# Nanobody mutations against an acylphosphatase

The target is an acylphosphatase from the PVC group: MKGHSKQHIRCIFHGRVQGVGFRYTTLHVAGRYDVAGHVRNMPDGTVELVAEGAPGEIEKFIAEVEKRMERYISHKTVERSNQIAGLEGFDIAF

The starting nanobody, numbered sequentially along its chain: QVQLQESGGGLVQPGGSLRLSCAASGSSLSDFDLGWYRQAPGKQRELVAAIGSGGNTVYADSVKGRFTISRDNAKNTVYLQMNSLKPEDTAVYYCTADSNTEPRRYWGQGTQVTVSS

The two are predicted to dock like this:
Amino acid sequence: MKGHSKQHIRCIFHGRVQGVGFRYTTLHVAGRYDVAGHVRNMPDGTVELVAEGAPGEIEKFIAEVEKRMERYISHKTVERSNQIAGLEGFDIAF
Amino acid sequence: QVQLQESGGGLVQPGGSLRLSCAASGSSLSDFDLGWYRQAPGKQRELVAAIGSGGNTVYADSVKGRFTISRDNAKNTVYLQMNSLKPEDTAVYYCTADSNTEPRRYWGQGTQVTVSS
């Protein structure tokens, strides 16, 4: 092992984040990184992003999503964990 | 409930063009994010293009510059214009409508696109 472990991250994005293509933008961006997880609209108007992968990959992935959607995001909250669920693939969830 | 029906698929030569349509009944699409997916035999279904209720578009890298998604809310229809078709585009194409107000996705039945000489 190279000293890199997988991380599980859950981000909640706040703002005018639903109905603006956030989920599809996230799905497209996810295809460029070695990450697994999902993105979904939450009933309270926020968007949930769950990702597993190497911390550097997750960081780059989330940064690109934020850059593309920055005009819609007011803030995010982030929860990190080393408890890996073993997610495979990335898709929009419901 | 929303029902989606694709049309416009068929057999076309490489380099040709097709326009797929997906008409909705049961509800207005104006508050939905709309998409096109495709699935080739033995492969996983993949996103081709999507258009948000606000008009933002997203394309798979393999189709950028060749395919254009558009929507006509007055006709309750989403389109996929496919130009410069390649054999690799051969697949069943499905339209989707993702509600922005409910945790729900609707799928069409699919339309076959075959690119072959």

All structures and binding effects described here are computed, not measured.

## 1. What does R105->K in the nanobody's CDR3 do?

Result: Computed binding goes down relative to the parent sequence, here the starting nanobody. R105 hydrogen-bonds to target Y24 and rests against target F94. Lysine keeps the charge but lacks arginine's flat guanidinium group, which may suit these aromatic rings better. The mutant cannot be placed reliably, so its contacts are unknown. R105 stays.

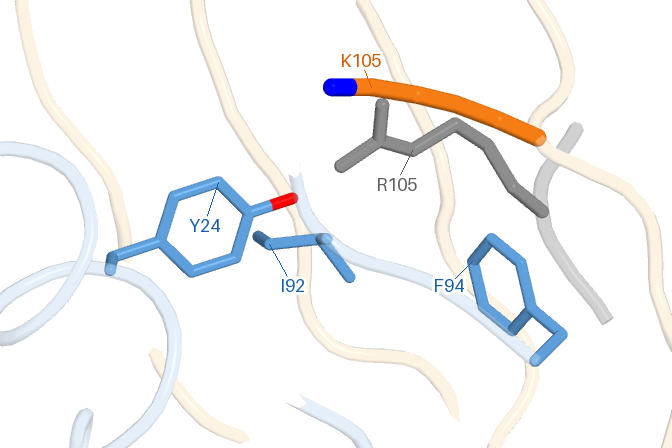
R105->K near target Y24, I92 and F94, with the old side chain in gray, the new one in orange and target residues in blue. These views use one predicted model apiece and draw its polar contacts as dashes; the description keeps to bonds found in a majority of the models.

## 2. What about the neighboring CDR3 mutation, R104->K?

Result: Predicted affinity is about the same. Both arginine and lysine only graze target F94, so there is probably little interaction to gain or lose. The parent sequence is kept.

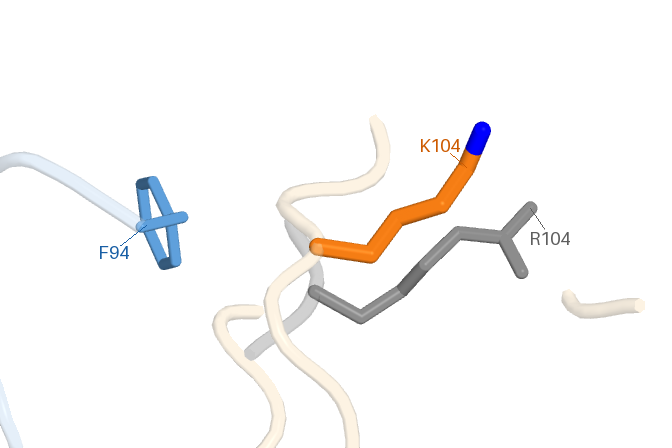
R104->K beside target F94.

## 3. How does S53->Q in CDR2 affect the complex?

Result: Computed binding is essentially unchanged. S53 hydrogen-bonds to the backbone of target G19, whereas the longer glutamine just brushes that residue. The serine's bond therefore seems dispensable. The mutation is not adopted here.

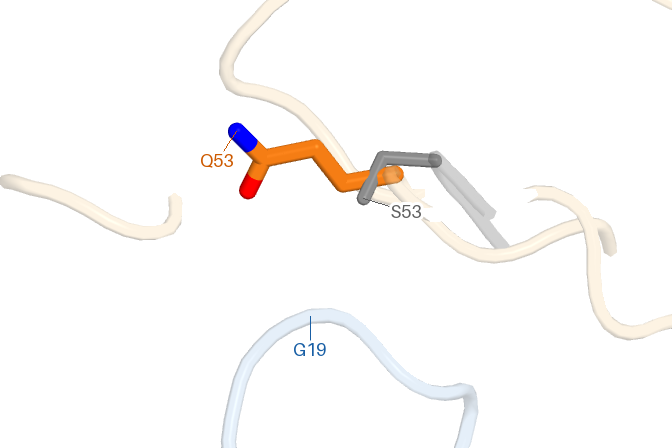
S53->Q beside target G19.

## 4. What follows from D33->Y in CDR1?

Result: This mutation is predicted to destabilize the complex severely. D33 forms a salt bridge with target R23 and lies against target Y24. Tyrosine removes the negative charge and adds a large ring, and either could be responsible, since the mutant has no dependable binding pose to inspect. D33 is retained.

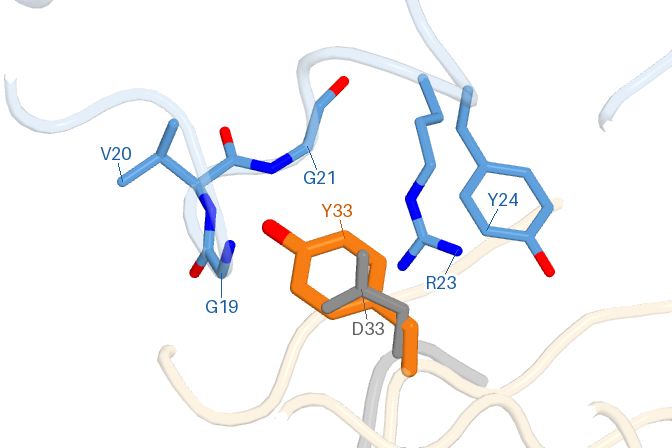
D33->Y with target G19, V20, G21, R23 and Y24.

## 5. How does a design with G35->R in CDR1 fare?

Result: It is predicted to bind far worse. G35 makes only faint contact with target Y24, but having no side chain, it may leave the space that ring needs. A long, charged arginine could fill that space, although no trustworthy pose is available to confirm this. Glycine stays.

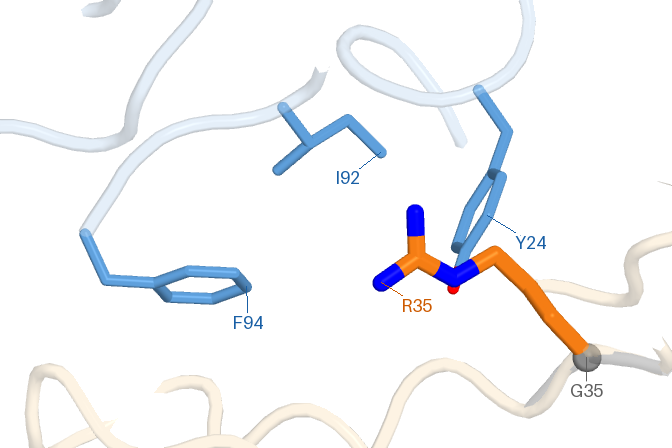
G35->R, laid onto the parent sequence's pose, with target Y24, I92 and F94.

## 6. What happens with S53->Q/D98->L, in CDR2 and CDR3?

Result: Predicted affinity is higher, and this design becomes the parent sequence. D98 hydrogen-bonded to target Y24 and lay against Y24 and F94. L98 contacts both rings and also reaches target R23 and I92. Q53 gives up the serine's hydrogen bond and settles against target G19.

Elsewhere, the nanobody's T96 and R105 lose their hydrogen bonds to target Y24. Its S99 backbone gains one to target R23, and its N100 now lies against target G19 and bonds to that backbone.

Because S53->Q alone was neutral, leucine is the likelier source of the gain, though it was not tried alone. A hydrocarbon side chain plausibly suits this largely nonpolar patch better than a partly buried charge.

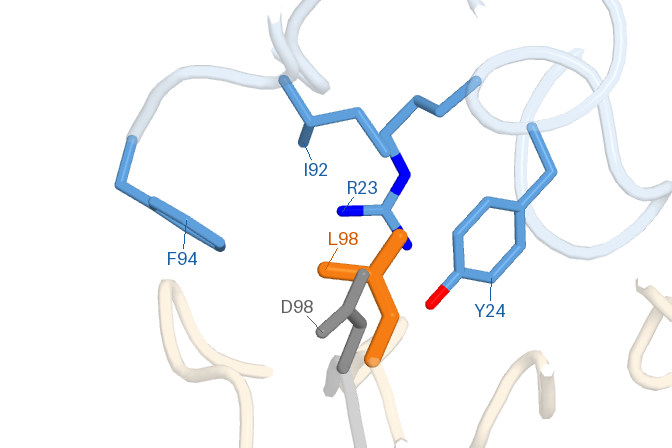
D98->L among target R23, Y24, I92 and F94.

## 7. What is the effect of N100->W in CDR3?

Result: Computed binding goes down sharply. N100 hydrogen-bonds to both target R23 and the target G19 backbone. Tryptophan loses these contacts and leans on target Q18 instead. Nanobody Q53 gains a backbone hydrogen bond to target G19, but nanobody K64 ends up near the like-charged target R68. The site appears to favor a small polar group, and N100 is kept.

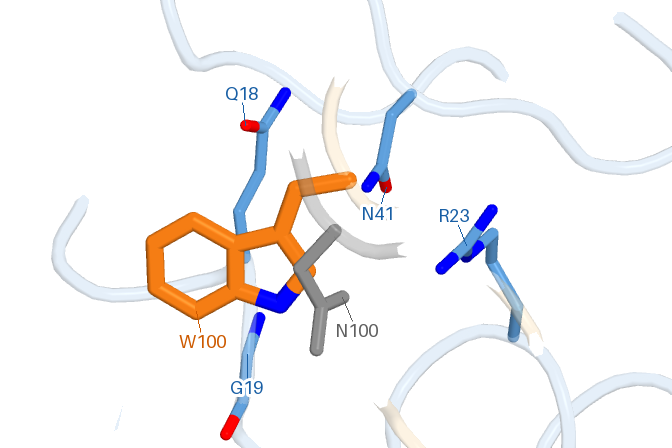
N100->W with target Q18, G19, R23 and N41.

## 8. What does G54->V do in CDR2?

Result: The mutation is predicted to stabilize the complex. G54 hardly reaches target G19, while valine sits against target V20. The likely benefit is a new hydrophobic contact where glycine had no side chain to offer. V54 joins the parent sequence.

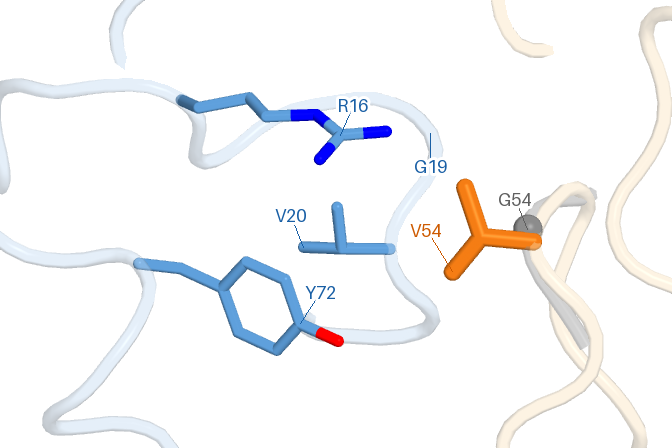
G54->V with target R16, G19, V20 and Y72.

## 9. How does R104->K behave in this parent sequence?

Result: Computed binding again holds about level. Either CDR3 side chain remains at the fringe of target F94, consistent with a minor role at the interface. R104 is left in place.

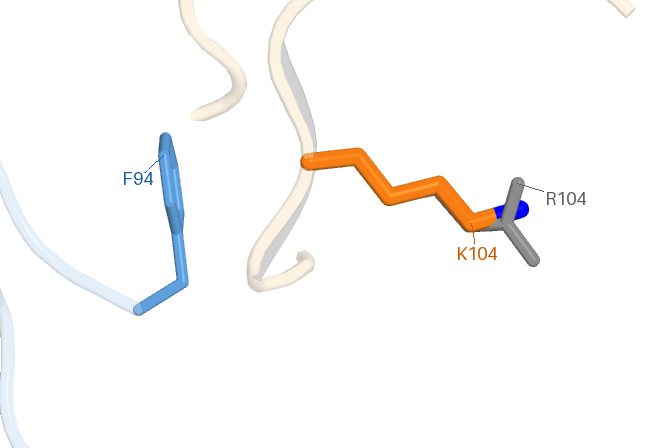
R104->K next to target F94.

## 10. What comes of L98->F in CDR3?

Result: Predicted affinity is much lower. Phenylalanine still contacts target Y24, I92 and F94, but loses leucine's contact with target R23. Nanobody N100 also loses its hydrogen bond to the target G19 backbone. Being hydrophobic is apparently not enough here, and the larger, rigid ring may fit the patch poorly. L98 stays.

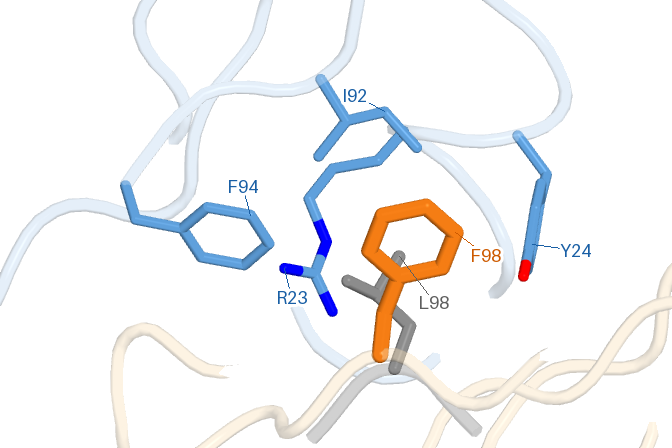
L98->F among target R23, Y24, I92 and F94.

## 11. How does the complex respond to G35->W in CDR1?

Result: Computed binding goes down steeply. The glycine's light touch on target Y24 gives way to a complex that cannot be modelled with confidence. Since charged arginine and aromatic tryptophan have the same effect, bulk is the likely common cause. G35 is kept.

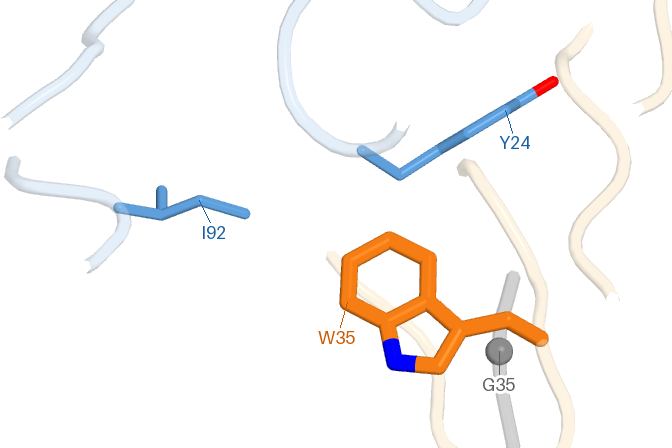
G35->W near target Y24 and I92.

## 12. What does G52->F in CDR2 change?

Result: This design is predicted to bind far worse and is set aside. G52 only skims target G21, whereas phenylalanine presses against target V20, G21 and Y24. The nanobody's N100 backbone gains a hydrogen bond to target N41. However, its framework Y37 loses contact with target Y24, and its R105 loses a salt bridge that the parent sequence makes with target D91. The ring may be too large, gaining local contacts while displacing others.

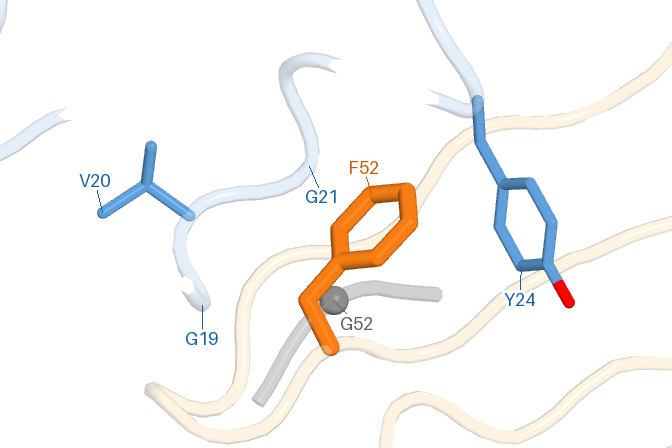
G52->F with target G19, V20, G21 and Y24.

## 13. What happens with S99->E in CDR3?

Result: Predicted affinity is lower, so S99 remains. Both residues hydrogen-bond to target R23 through their backbone, and glutamate adds no salt bridge. Contacts around target G19 shift: nanobody D33 touches it, Q53 and V54 form backbone hydrogen bonds with it, and N100 no longer rests against it. These changes do not clearly account for the decline.

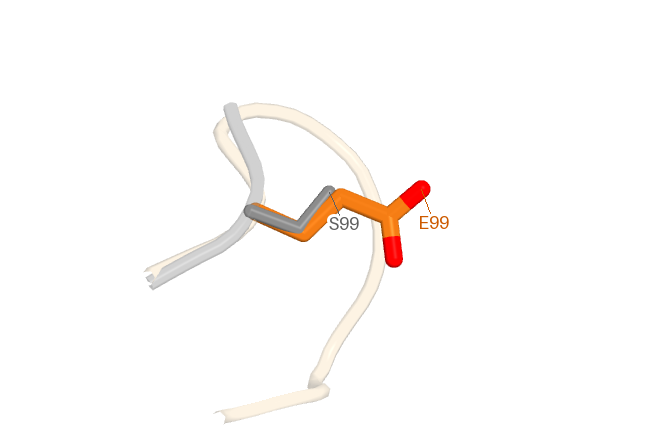
S99->E, with no target residue near enough to be drawn.

## 14. How does D33->S in CDR1 compare?

Result: It is predicted to destabilize the complex. In this parent sequence D33 lies against target Y24, and serine does too. The differences arise in CDR3, where P103 leaves target F94. N100 loses its hydrogen bond to target R23 and its packing against G19, while gaining a backbone bond to target N41. Both substitutions tried at position 33 remove a negative charge near target R23, which may help organize this region. D33 stays.

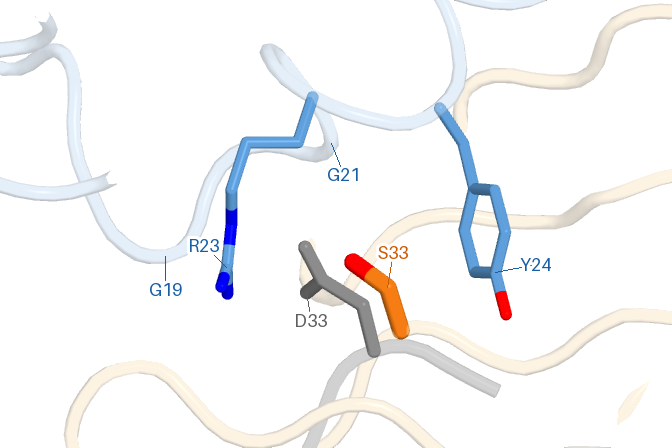
D33->S with target G19, G21, R23 and Y24.

## 15. What do L98->I/R104->K do together in CDR3?

Result: Predicted affinity hardly moves, and the parent sequence is retained. Isoleucine reproduces leucine's contacts with target R23, Y24, I92 and F94, while position 104 stays marginal to F94. Nanobody N100 loses its bond to the target G19 backbone at no evident cost. As R104->K alone was neutral, position 98 seems to accept either branched aliphatic side chain.

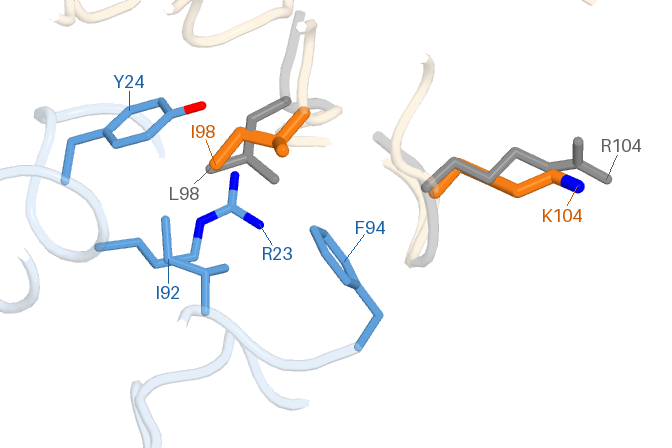
L98->I/R104->K with target R23, Y24, I92 and F94.

## 16. What is the effect of G52->A in CDR2?

Result: Computed binding goes up, and A52 enters the parent sequence. Where glycine scarcely touched target G21, alanine's methyl group meets target V20. Nanobody V54 now lies against target G19 and forms a backbone-to-backbone hydrogen bond with it, and N56 bonds to target Y72. On the other side of the balance, N100 stops packing against target G19 and R105 loses its salt bridge to target D91. Taken with G52->F, this suggests a gap with room for a methyl group but not a ring.

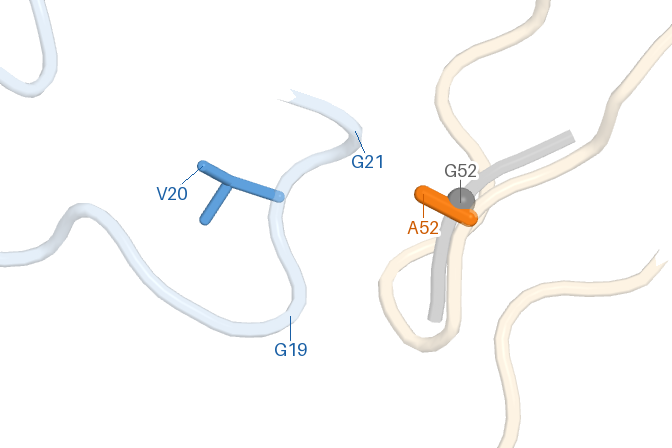
G52->A with target G19, V20 and G21.

## 17. How does a design with N100->D/R104->V in CDR3 fare?

Result: It is predicted to bind worse and is not carried forward. D100 keeps the hydrogen bond to the target G19 backbone, turns the bond with target R23 into a salt bridge, and adds a backbone bond to target N41. V104, like arginine, only grazes target F94. Meanwhile, nanobody Q53 and V54 lose their packing against target G19, and V54 loses its backbone bond there. These CDR2 losses may outweigh the new salt bridge, but neither mutation was tried alone, so the cause cannot be assigned to one.

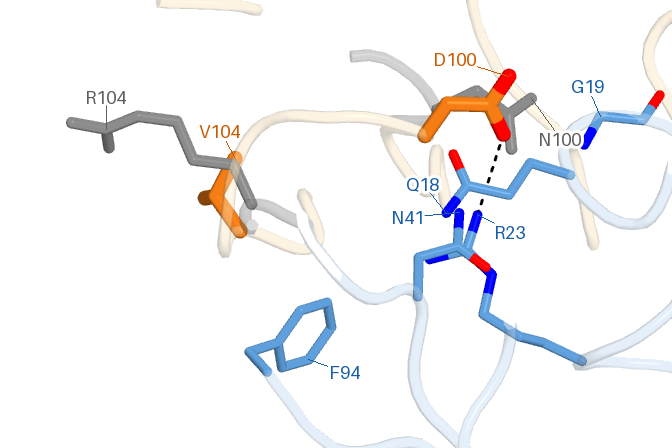
N100->D/R104->V with target Q18, G19, R23, N41 and F94.

## What does this target want from a binder?

The best design overall carries G52->A/S53->Q/G54->V/D98->L. It is predicted to bind far better than the starting nanobody, with a confidently modelled interface.

Its sequence is: QVQLQESGGGLVQPGGSLRLSCAASGSSLSDFDLGWYRQAPGKQRELVAAIAQVGNTVYADSVKGRFTISRDNAKNTVYLQMNSLKPEDTAVYYCTALSNTEPRRYWGQGTQVTVSS

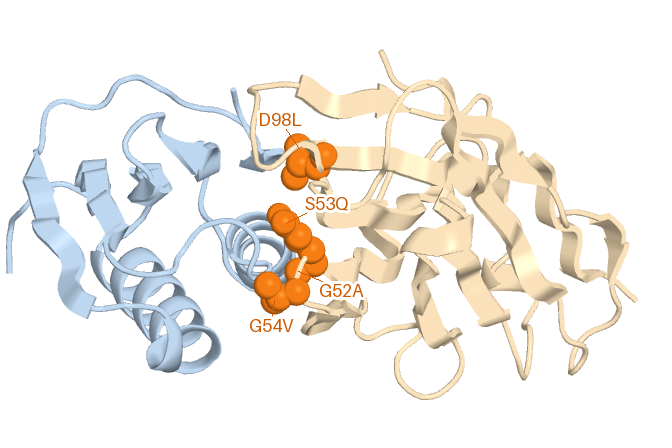
The final complex, with the target in pale blue, the nanobody in pale orange and the side chains that differ from the start as orange spheres.

The predictions favor an interface centered on the target's helical Y24, surrounded by nanobody D33, Y37, L47, A50, V58 and L98. Position 98 does best with leucine or isoleucine, which also reach target R23, I92 and F94. Nanobody P103 and R105 add contacts with target F94, and arginine was preferred to lysine at 105.

Along the target's G19–V20 loop, the predictions favor compact nonpolar side chains in CDR2: alanine at 52 and valine at 54. Nanobody N56 supplies hydrogen bonds to the target V20 backbone and Y72. Around target R23, the favored residues are aspartate at 33 for a salt bridge, serine at 99, and asparagine at 100, which bonds to both R23 and the G19 backbone. Nanobody D61 pairs with target R32, although it was never varied. Serine or glutamine at 53, and arginine or lysine at 104, appear interchangeable.

Above all, the predictions argue against excess bulk: large side chains in place of G35, and aromatic rings at 33, 52, 98 or 100. They also disfavor serine at 33 and glutamate at 99. Extra contacts or a new salt bridge do not guarantee higher predicted affinity, and the gains here come with modestly sized nonpolar side chains that appear to fit the available space.